The target is a GIY-YIG domain-containing protein from Pseudomonadota.

Target sequence: MWWLYVLECRRGVLYTGIAKDVDARFEAHVKGKGAIFTRLNRPVRILGKATLATKGEALRAEHAFKQLARADKLQWCARGLEAFLARTFSQTLDRLLGGPG

Starting minibinder sequence: DEIKEKLYFALMSNDEKANKEVIKILKDKGFDEEAKKVKKIFKKMKKLDDSGDDSDENEKKMLKLLKELAIILLPVIKELENQ

Here is the predicted structure of the unmutated complex.
Amino acid sequence: MWWLYVLECRRGVLYTGIAKDVDARFEAHVKGKGAIFTRLNRPVRILGKATLATKGEALRAEHAFKQLARADKLQWCARGLEAFLARTFSQTLDRLLGGPG
Amino acid sequence: DEIKEKLYFALMSNDEKANKEVIKILKDKGFDEEAKKVKKIFKKMKKLDDSGDDSDENEKKMLKLLKELAIILLPVIKELENQ
Repeated sequence: MWWLYVLECRRGVLYTGIAKDVDARFEAHVKGKGAIFTRLNRPVRILGKATLATKGEALRAEHAFKQLARADKLQWCARGLEAFLARTFSQTLDRLLGGPG
Repeated sequence: DEIKEKLYFALMSNDEKANKEVIKILKDKGFDEEAKKVKKIFKKMKKLDDSGDDSDENEKKMLKLLKELAIILLPVIKELENQ
């Protein structure tokens, strides 16, 4: 099981990532053992997290979320990342039902 | 629309809480046969996830289970859209 997660960092900067254990990953970011971005912009809290069944789907969700404007990212975090994932379901459906890629 | 979001989320996640909610939704809406089928698929998904095996082979098995789930739930979602 994989998680999409979003961190609020210093000065309100947002970080998007995936992990198998969000709490462990968050602690690594706080201790400066995470991505270079979070070493320069210390994380403050987890804004949202949601599960995905496979790494492939988690990577696709991460990519899609990173393309959003900041205001949209905040809106989805407030509503719940489950809703964001549900809305992007049509792309997952094409892969699940064997559409030629 | 909140119900449909829960069903769609279950089709791409292996979240135990979401899966239990889907079973309740199916029974409450009169989809008892679908609930039985989906419960069996969720059990297989949990077993596969509990193994901790991150191999490409196991990811393909999970995708196959998600496909089986979609075949059952998409007609249900379409039926609920007409309510």

All the structures and binding effects described here come from computation, and none has been measured.

The first design changes the binder's M to Y at position 12 and D to L at position 49, and computed binding goes down sharply. In the starting design, M12 on helix 1 rests against target F89 and shares a backbone hydrogen bond with target A53, while D49 on helix 3 hydrogen-bonds to the backbone of target M1. The variant cannot be placed reliably on the target, and neither mutation can be blamed alone. The starting design remains the running best.

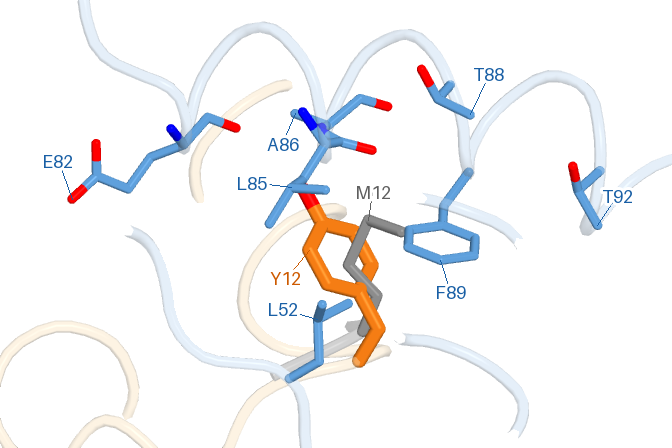
M to Y at position 12 near target L85, F89 and T92, with the old side chain in gray, the new one in orange and target residues in blue. Throughout, dashed lines are the polar contacts of just the one model drawn; the discussion ignores those that don't recur across predictions.

Changing S to H at position 13 greatly reduces predicted binding. The binder's S13 sits in a loop against target T51, and with histidine there no dependable complex emerges. Probably the loop runs too close to the target to accommodate a ring.

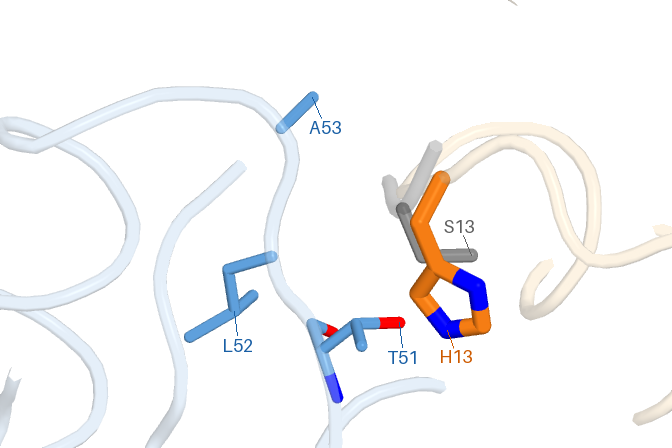
S to H at position 13, beside target T51, L52 and A53.

The next design combines F to Y at position 9 with L to V at position 66, and it ranks higher, becoming the running best. The binder's Y9 keeps the phenylalanine's contacts with target E82 and L85, reaches target A50, and hydrogen-bonds to both the backbone and side chain of target T51. On helix 4, V66 only grazes target A53, where leucine had packed, and binder D54 stops packing against target K20. A hydroxyl that ties the ring to the target's strand is the likelier source of the gain, although the mutations are not tested separately.

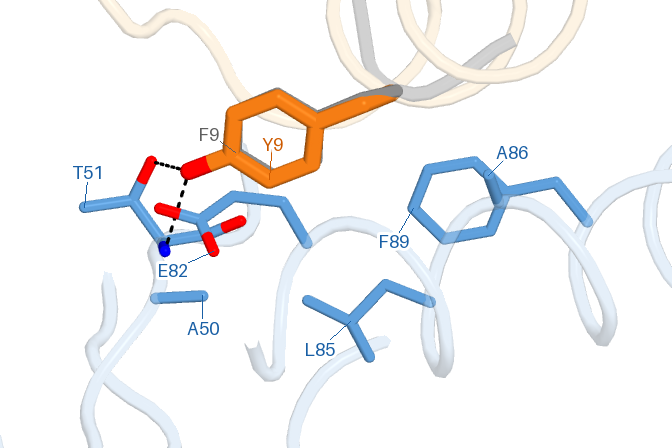
F to Y at position 9, among target A50, T51, E82 and L85.

On that background, M to I at position 12 with V to G at position 66 is predicted to improve binding, and both are carried forward. The binder's I12 retains the backbone bond to target A53 and the contacts with target E57 and F89, while trading target T92 for L85. G66 has no lasting contact. Nearby, binder Y8 gains a hydrogen bond to target D94 and binder L11 meets target L93. The branched isoleucine may seat helix 1 better on this hydrophobic surface, but the glycine could contribute too.

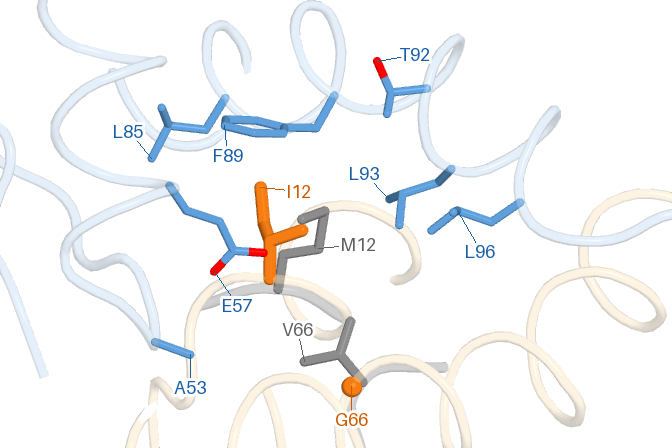
M to I at position 12 and V to G at position 66, with target A53, E57, L85 and F89.

With S to F at position 13 and M to Y at position 62, the design ranks far lower than the running best. There, the binder's S13 makes a backbone hydrogen bond to target T51, and its M62 lies against target A53 and T54. The variant has no trustworthy binding geometry. Either ring might crowd the target, and the earlier histidine result casts suspicion on position 13.

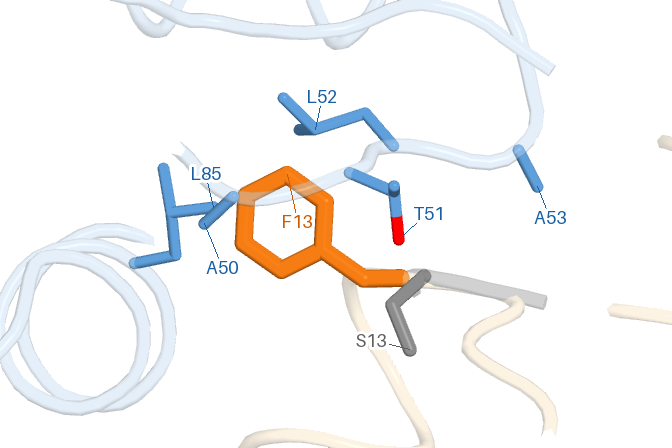
S to F at position 13, overlaid on the earlier design's pose, near target T51, L52 and A53.

Predicted binding is much reduced by S to N at position 13 together with I to K at position 71. The binder's I71 only brushes target L97, whereas its S13 bonds to target T51, and the new complex is too uncertain to interpret. A charge near that leucine may be unfavorable, but the three replacements of S13 together suggest that even asparagine fits this loop poorly.

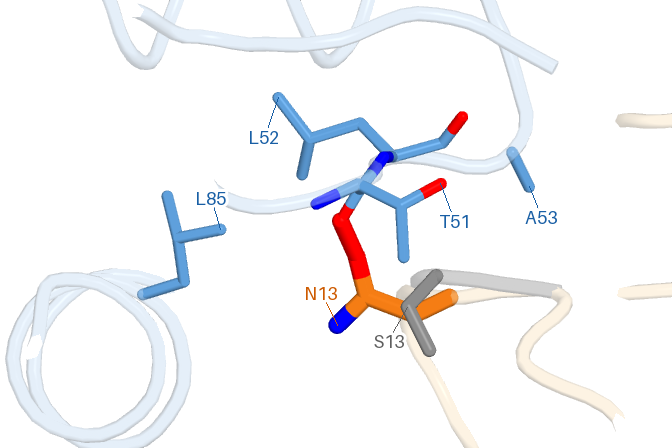
S to N at position 13, with target T51, L52, A53 and L85.

A single mutation, L to M at position 11, sends computed binding up by a large margin and joins the running best. Both side chains contact target L93, so the local contacts do not explain the size of the effect. The gains appear on helix 4, where binder K67 now meets target L96 and binder L74 meets target D94. Perhaps the flexible, unbranched methionine lets both binder helices settle more closely onto the target helix.

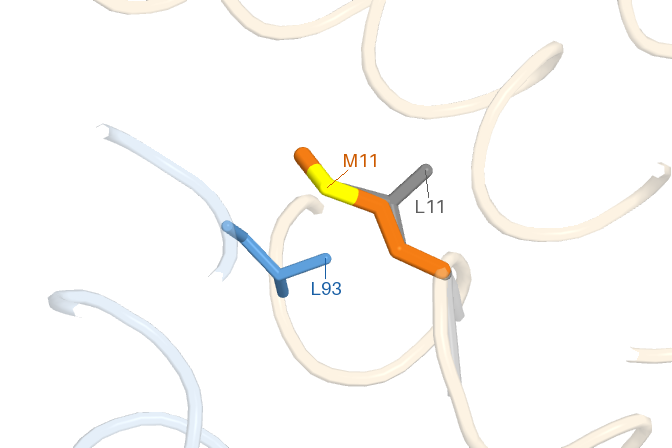
L to M at position 11, next to target L93.

Pairing D to I at position 49 with D to A at position 54 is predicted to impair binding severely. The binder's I49 still touches target M1 but cannot hydrogen-bond to its backbone, and its A54 gives up the salt bridge with target K20. Farther away, binder Y9 and S13 each lose a hydrogen bond to target T51, despite some new packing on that residue. The aspartates seem to help hold the binder in register, though their shares cannot be separated.

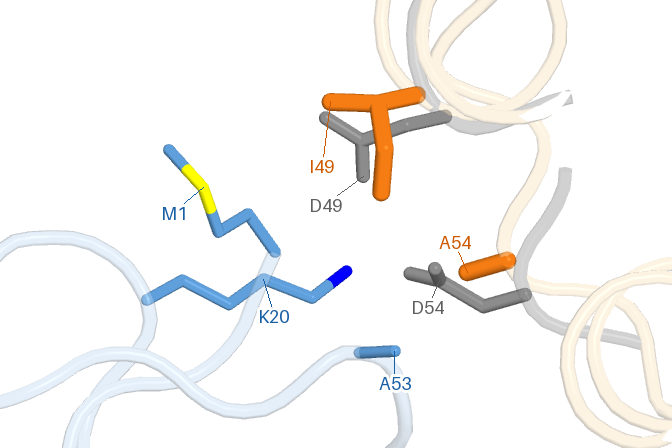
D to I at position 49 and D to A at position 54, with target M1, K20 and A53.

Computed binding goes down with E to H at position 59 and L to E at position 63. In the running best, E59 lies against target T54 and hydrogen-bonds to the backbone of target G56, while L63 covers target T54 and E57. Both replacements merely skim T54, so helix 4 loses a polar anchor and some packing at once.

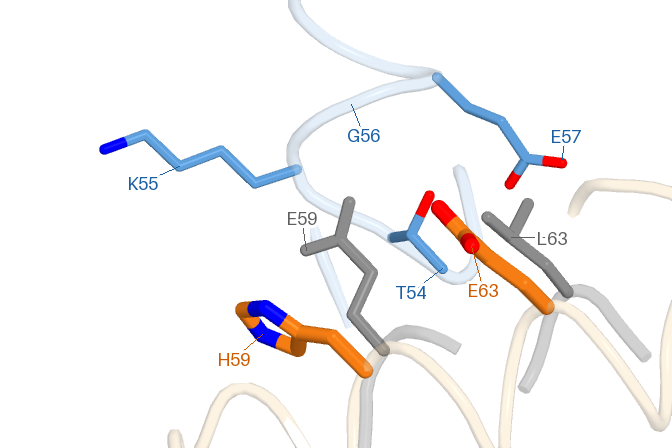
E to H at position 59 and L to E at position 63, facing target T54 through E57.

After D to N at position 15, predicted binding is essentially unchanged, and the mutation is not kept. The binder's D15, in a loop, hardly reaches target T51, whereas asparagine hydrogen-bonds to it. Binder E59 also picks up target K55, while binder Y9 loses target A50. These shifts may cancel, or the new bond may be worth little more than the one to water it replaces.

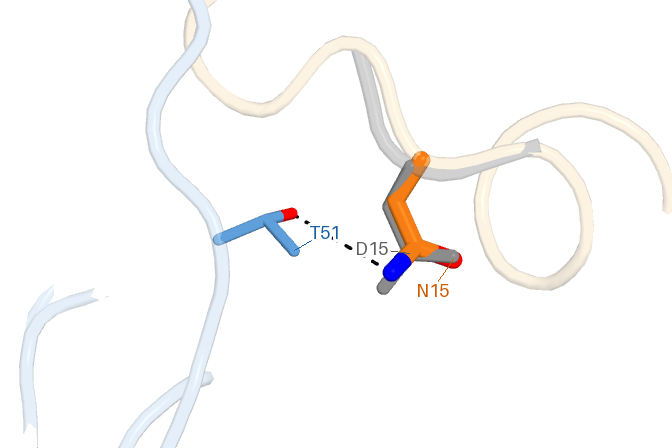
D to N at position 15, beside target T51.

Combining D to N at position 15 with L to E at position 63 ranks about level with the running best, which stays in place. The binder's N15 again bonds to target T51, and its E63 again gives up most of the leucine's contact with target T54 and E57. Since N15 alone is neutral, that packing looks dispensable. By inference, the histidine at position 59 is the more likely cause of the earlier drop.

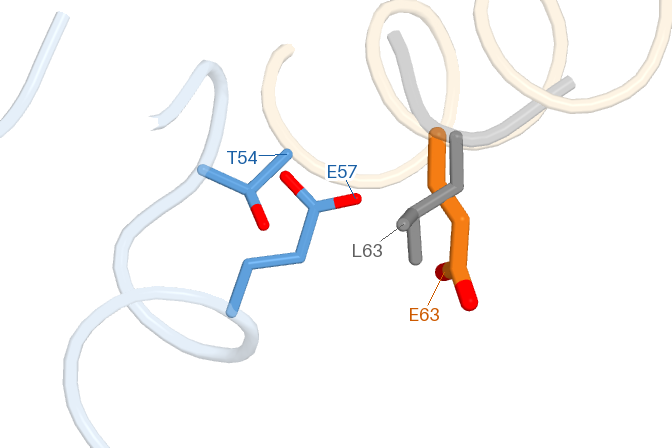
L to E at position 63, near target T54 and E57.

A design carrying M to I at position 45 and K to W at position 67 ranks far lower. Binder position 45 loses only a marginal contact with target A53. The tryptophan, however, sits on target L93, where the lysine had lain against target L96. Binder M11 moves from L93 to target F89, and binder Y8 loses its hold on target D94. The bulky ring plausibly competes with helix 1 for the same surface.

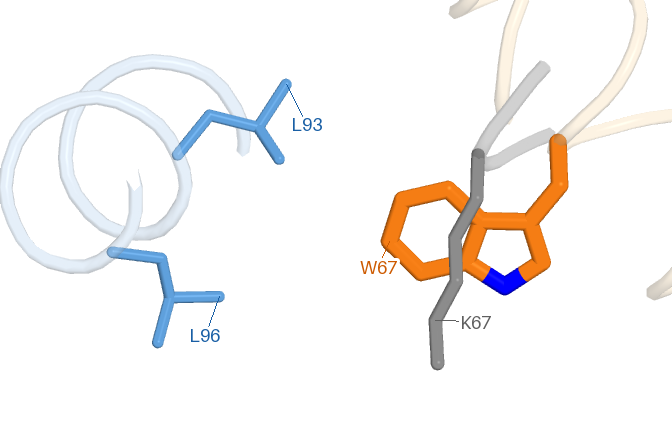
K to W at position 67, with target L93 and L96.

Y to E at position 8 and M to E at position 11 together bring computed binding down steeply. The binder's Y8 normally lies along target A86, S90, L93 and D94, hydrogen-bonding to the aspartate, and its M11 also covers L93. No convincing complex is found for the variant. Two carboxylates would be expected to suit this patch badly, being costly to bury against a leucine and repelled by D94.

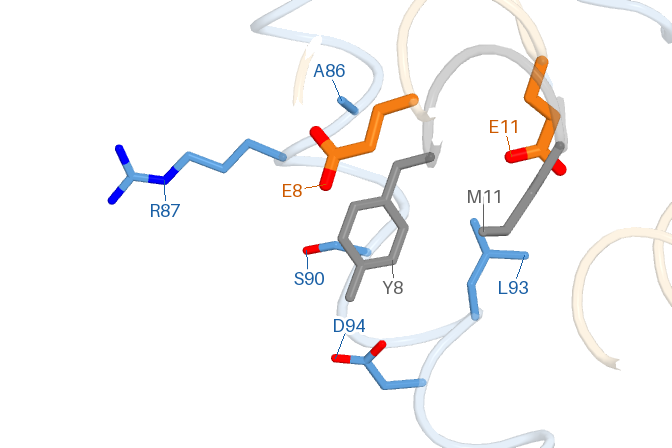
Y to E at position 8 and M to E at position 11, overlaid on the earlier design's pose, along target A86, S90, L93 and D94.

Introducing Y to Q at position 9 and I to N at position 12 is predicted to impair binding greatly. In the running best, Y9 bridges the target's strand and helix, and I12 nestles among target L52, E57, L85, F89 and L93. The variant's placement is unresolved, but smaller, polar amides presumably cannot replace the nonpolar bulk at the center of this interface.

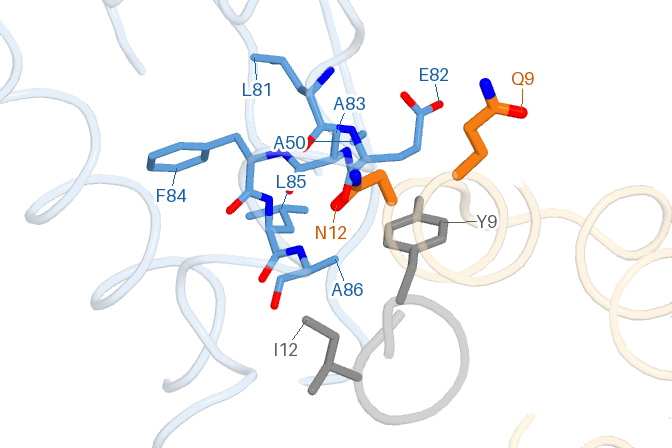
Y to Q at position 9 and I to N at position 12, superposed on the earlier design's pose, near target A50, E82 and L85.

M to L at position 62 leaves predicted binding about where it was, so the methionine stays. Leucine keeps the contact with target T54 and loses target A53, while binder E59 shifts its hydrogen bond from the backbone of target G56 to that of target K55. This edge of the interface appears to tolerate a hydrophobic residue of similar size.

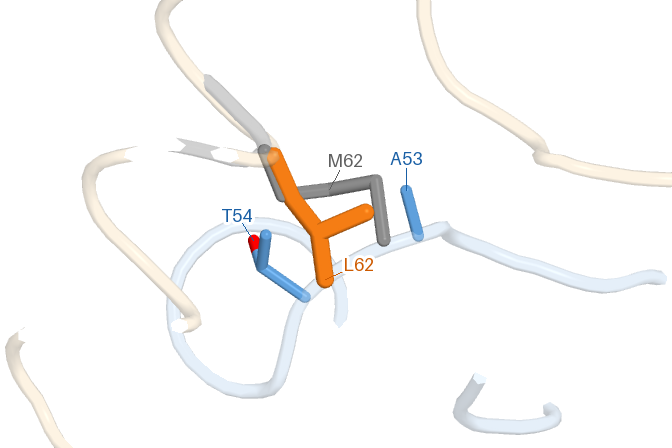
M to L at position 62, beside target A53 and T54.

The design with D to Q at position 49 and E to L at position 59 ranks far below the running best. The binder's Q49 preserves both the packing and the hydrogen bond with target M1. Its L59 still touches target T54 but cannot bond to the backbone of target G56. That loss fits the earlier histidine result at position 59, although both mutations remove a negative charge, and the one at position 49 may matter as well.

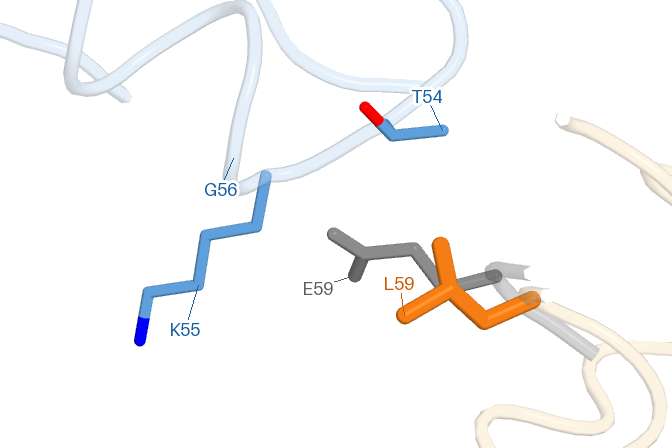
E to L at position 59, with target T54, K55 and G56.

On its own, Y to K at position 9 strongly reduces predicted binding. The tyrosine packs against target A50, E82 and L85 and hydrogen-bonds to target T51, whereas the lysine variant finds no well-defined position on the target. Lysine could in principle pair with E82, but that apparently cannot substitute for an aromatic ring tipped with a hydroxyl.

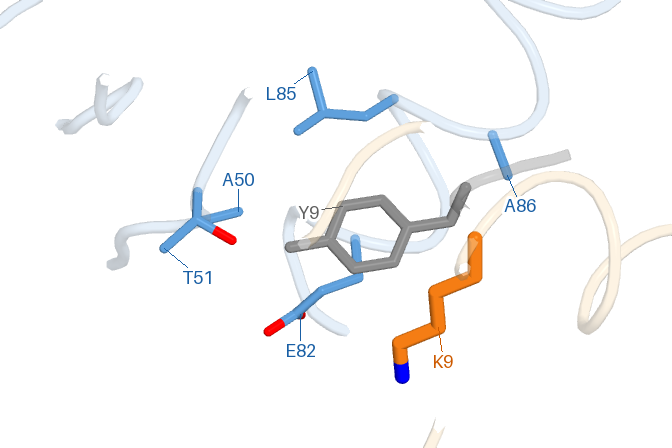
Y to K at position 9, among target A50, T51, E82 and L85.

With Y to E at position 9 and M to Q at position 11, computed binding goes far down. The mutations remove the ring that spans target T51 and L85 and the methionine that covers target L93, and no reliable contacts can be read from the result. Glutamate may also be repelled by target E82, while glutamine is a poor partner for a leucine.

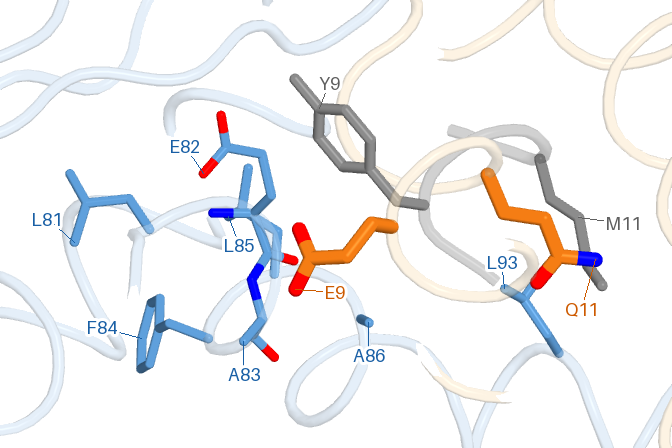
Y to E at position 9 and M to Q at position 11, superposed on the earlier design's pose, near target E82, L85 and L93.

The best design overall carries F to Y at position 9, L to M at position 11, M to I at position 12 and L to G at position 66. It ranks far higher than the start, and its interface is predicted with confidence.

Final sequence: DEIKEKLYYAMISNDEKANKEVIKILKDKGFDEEAKKVKKIFKKMKKLDDSGDDSDENEKKMLKLGKELAIILLPVIKELENQ

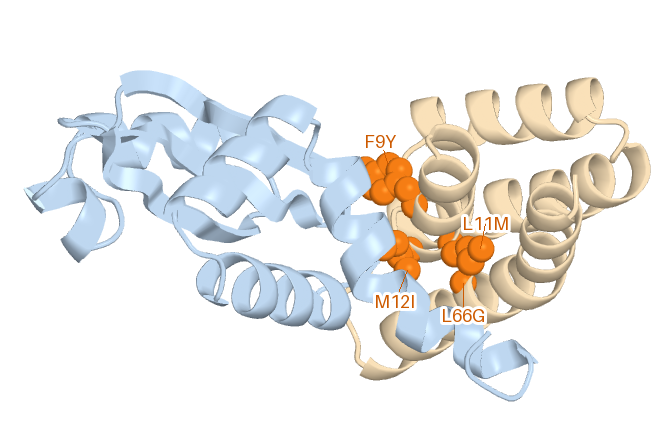
The whole final complex, with the target in pale blue, the binder in pale orange and the side chains that differ from the start as orange spheres.

The predictions favor a binder whose helix 1 presents aromatic and hydrophobic side chains to target L85, F89 and L93. That means a tyrosine at position 9 that also bonds to target T51, a flexible methionine at 11, an isoleucine at 12 with its backbone paired to target A53, and a tyrosine at 8 reaching target D94. The loop that follows does best with a small serine at 13.

Around this core, the predictions favor keeping the binder's acidic residues: D49 at target M1, D54 at target K20 and E59 at the backbone of target G56. Binder positions 15, 62 and 63 tolerate the replacements tried in the neutral designs, and position 66 needs no side chain. The things to avoid, several of them inferred from paired mutations, are charges or amides at binder positions 8, 9, 11 and 12, larger residues at 13, a bulky ring at 67, and loss of the acidic anchors.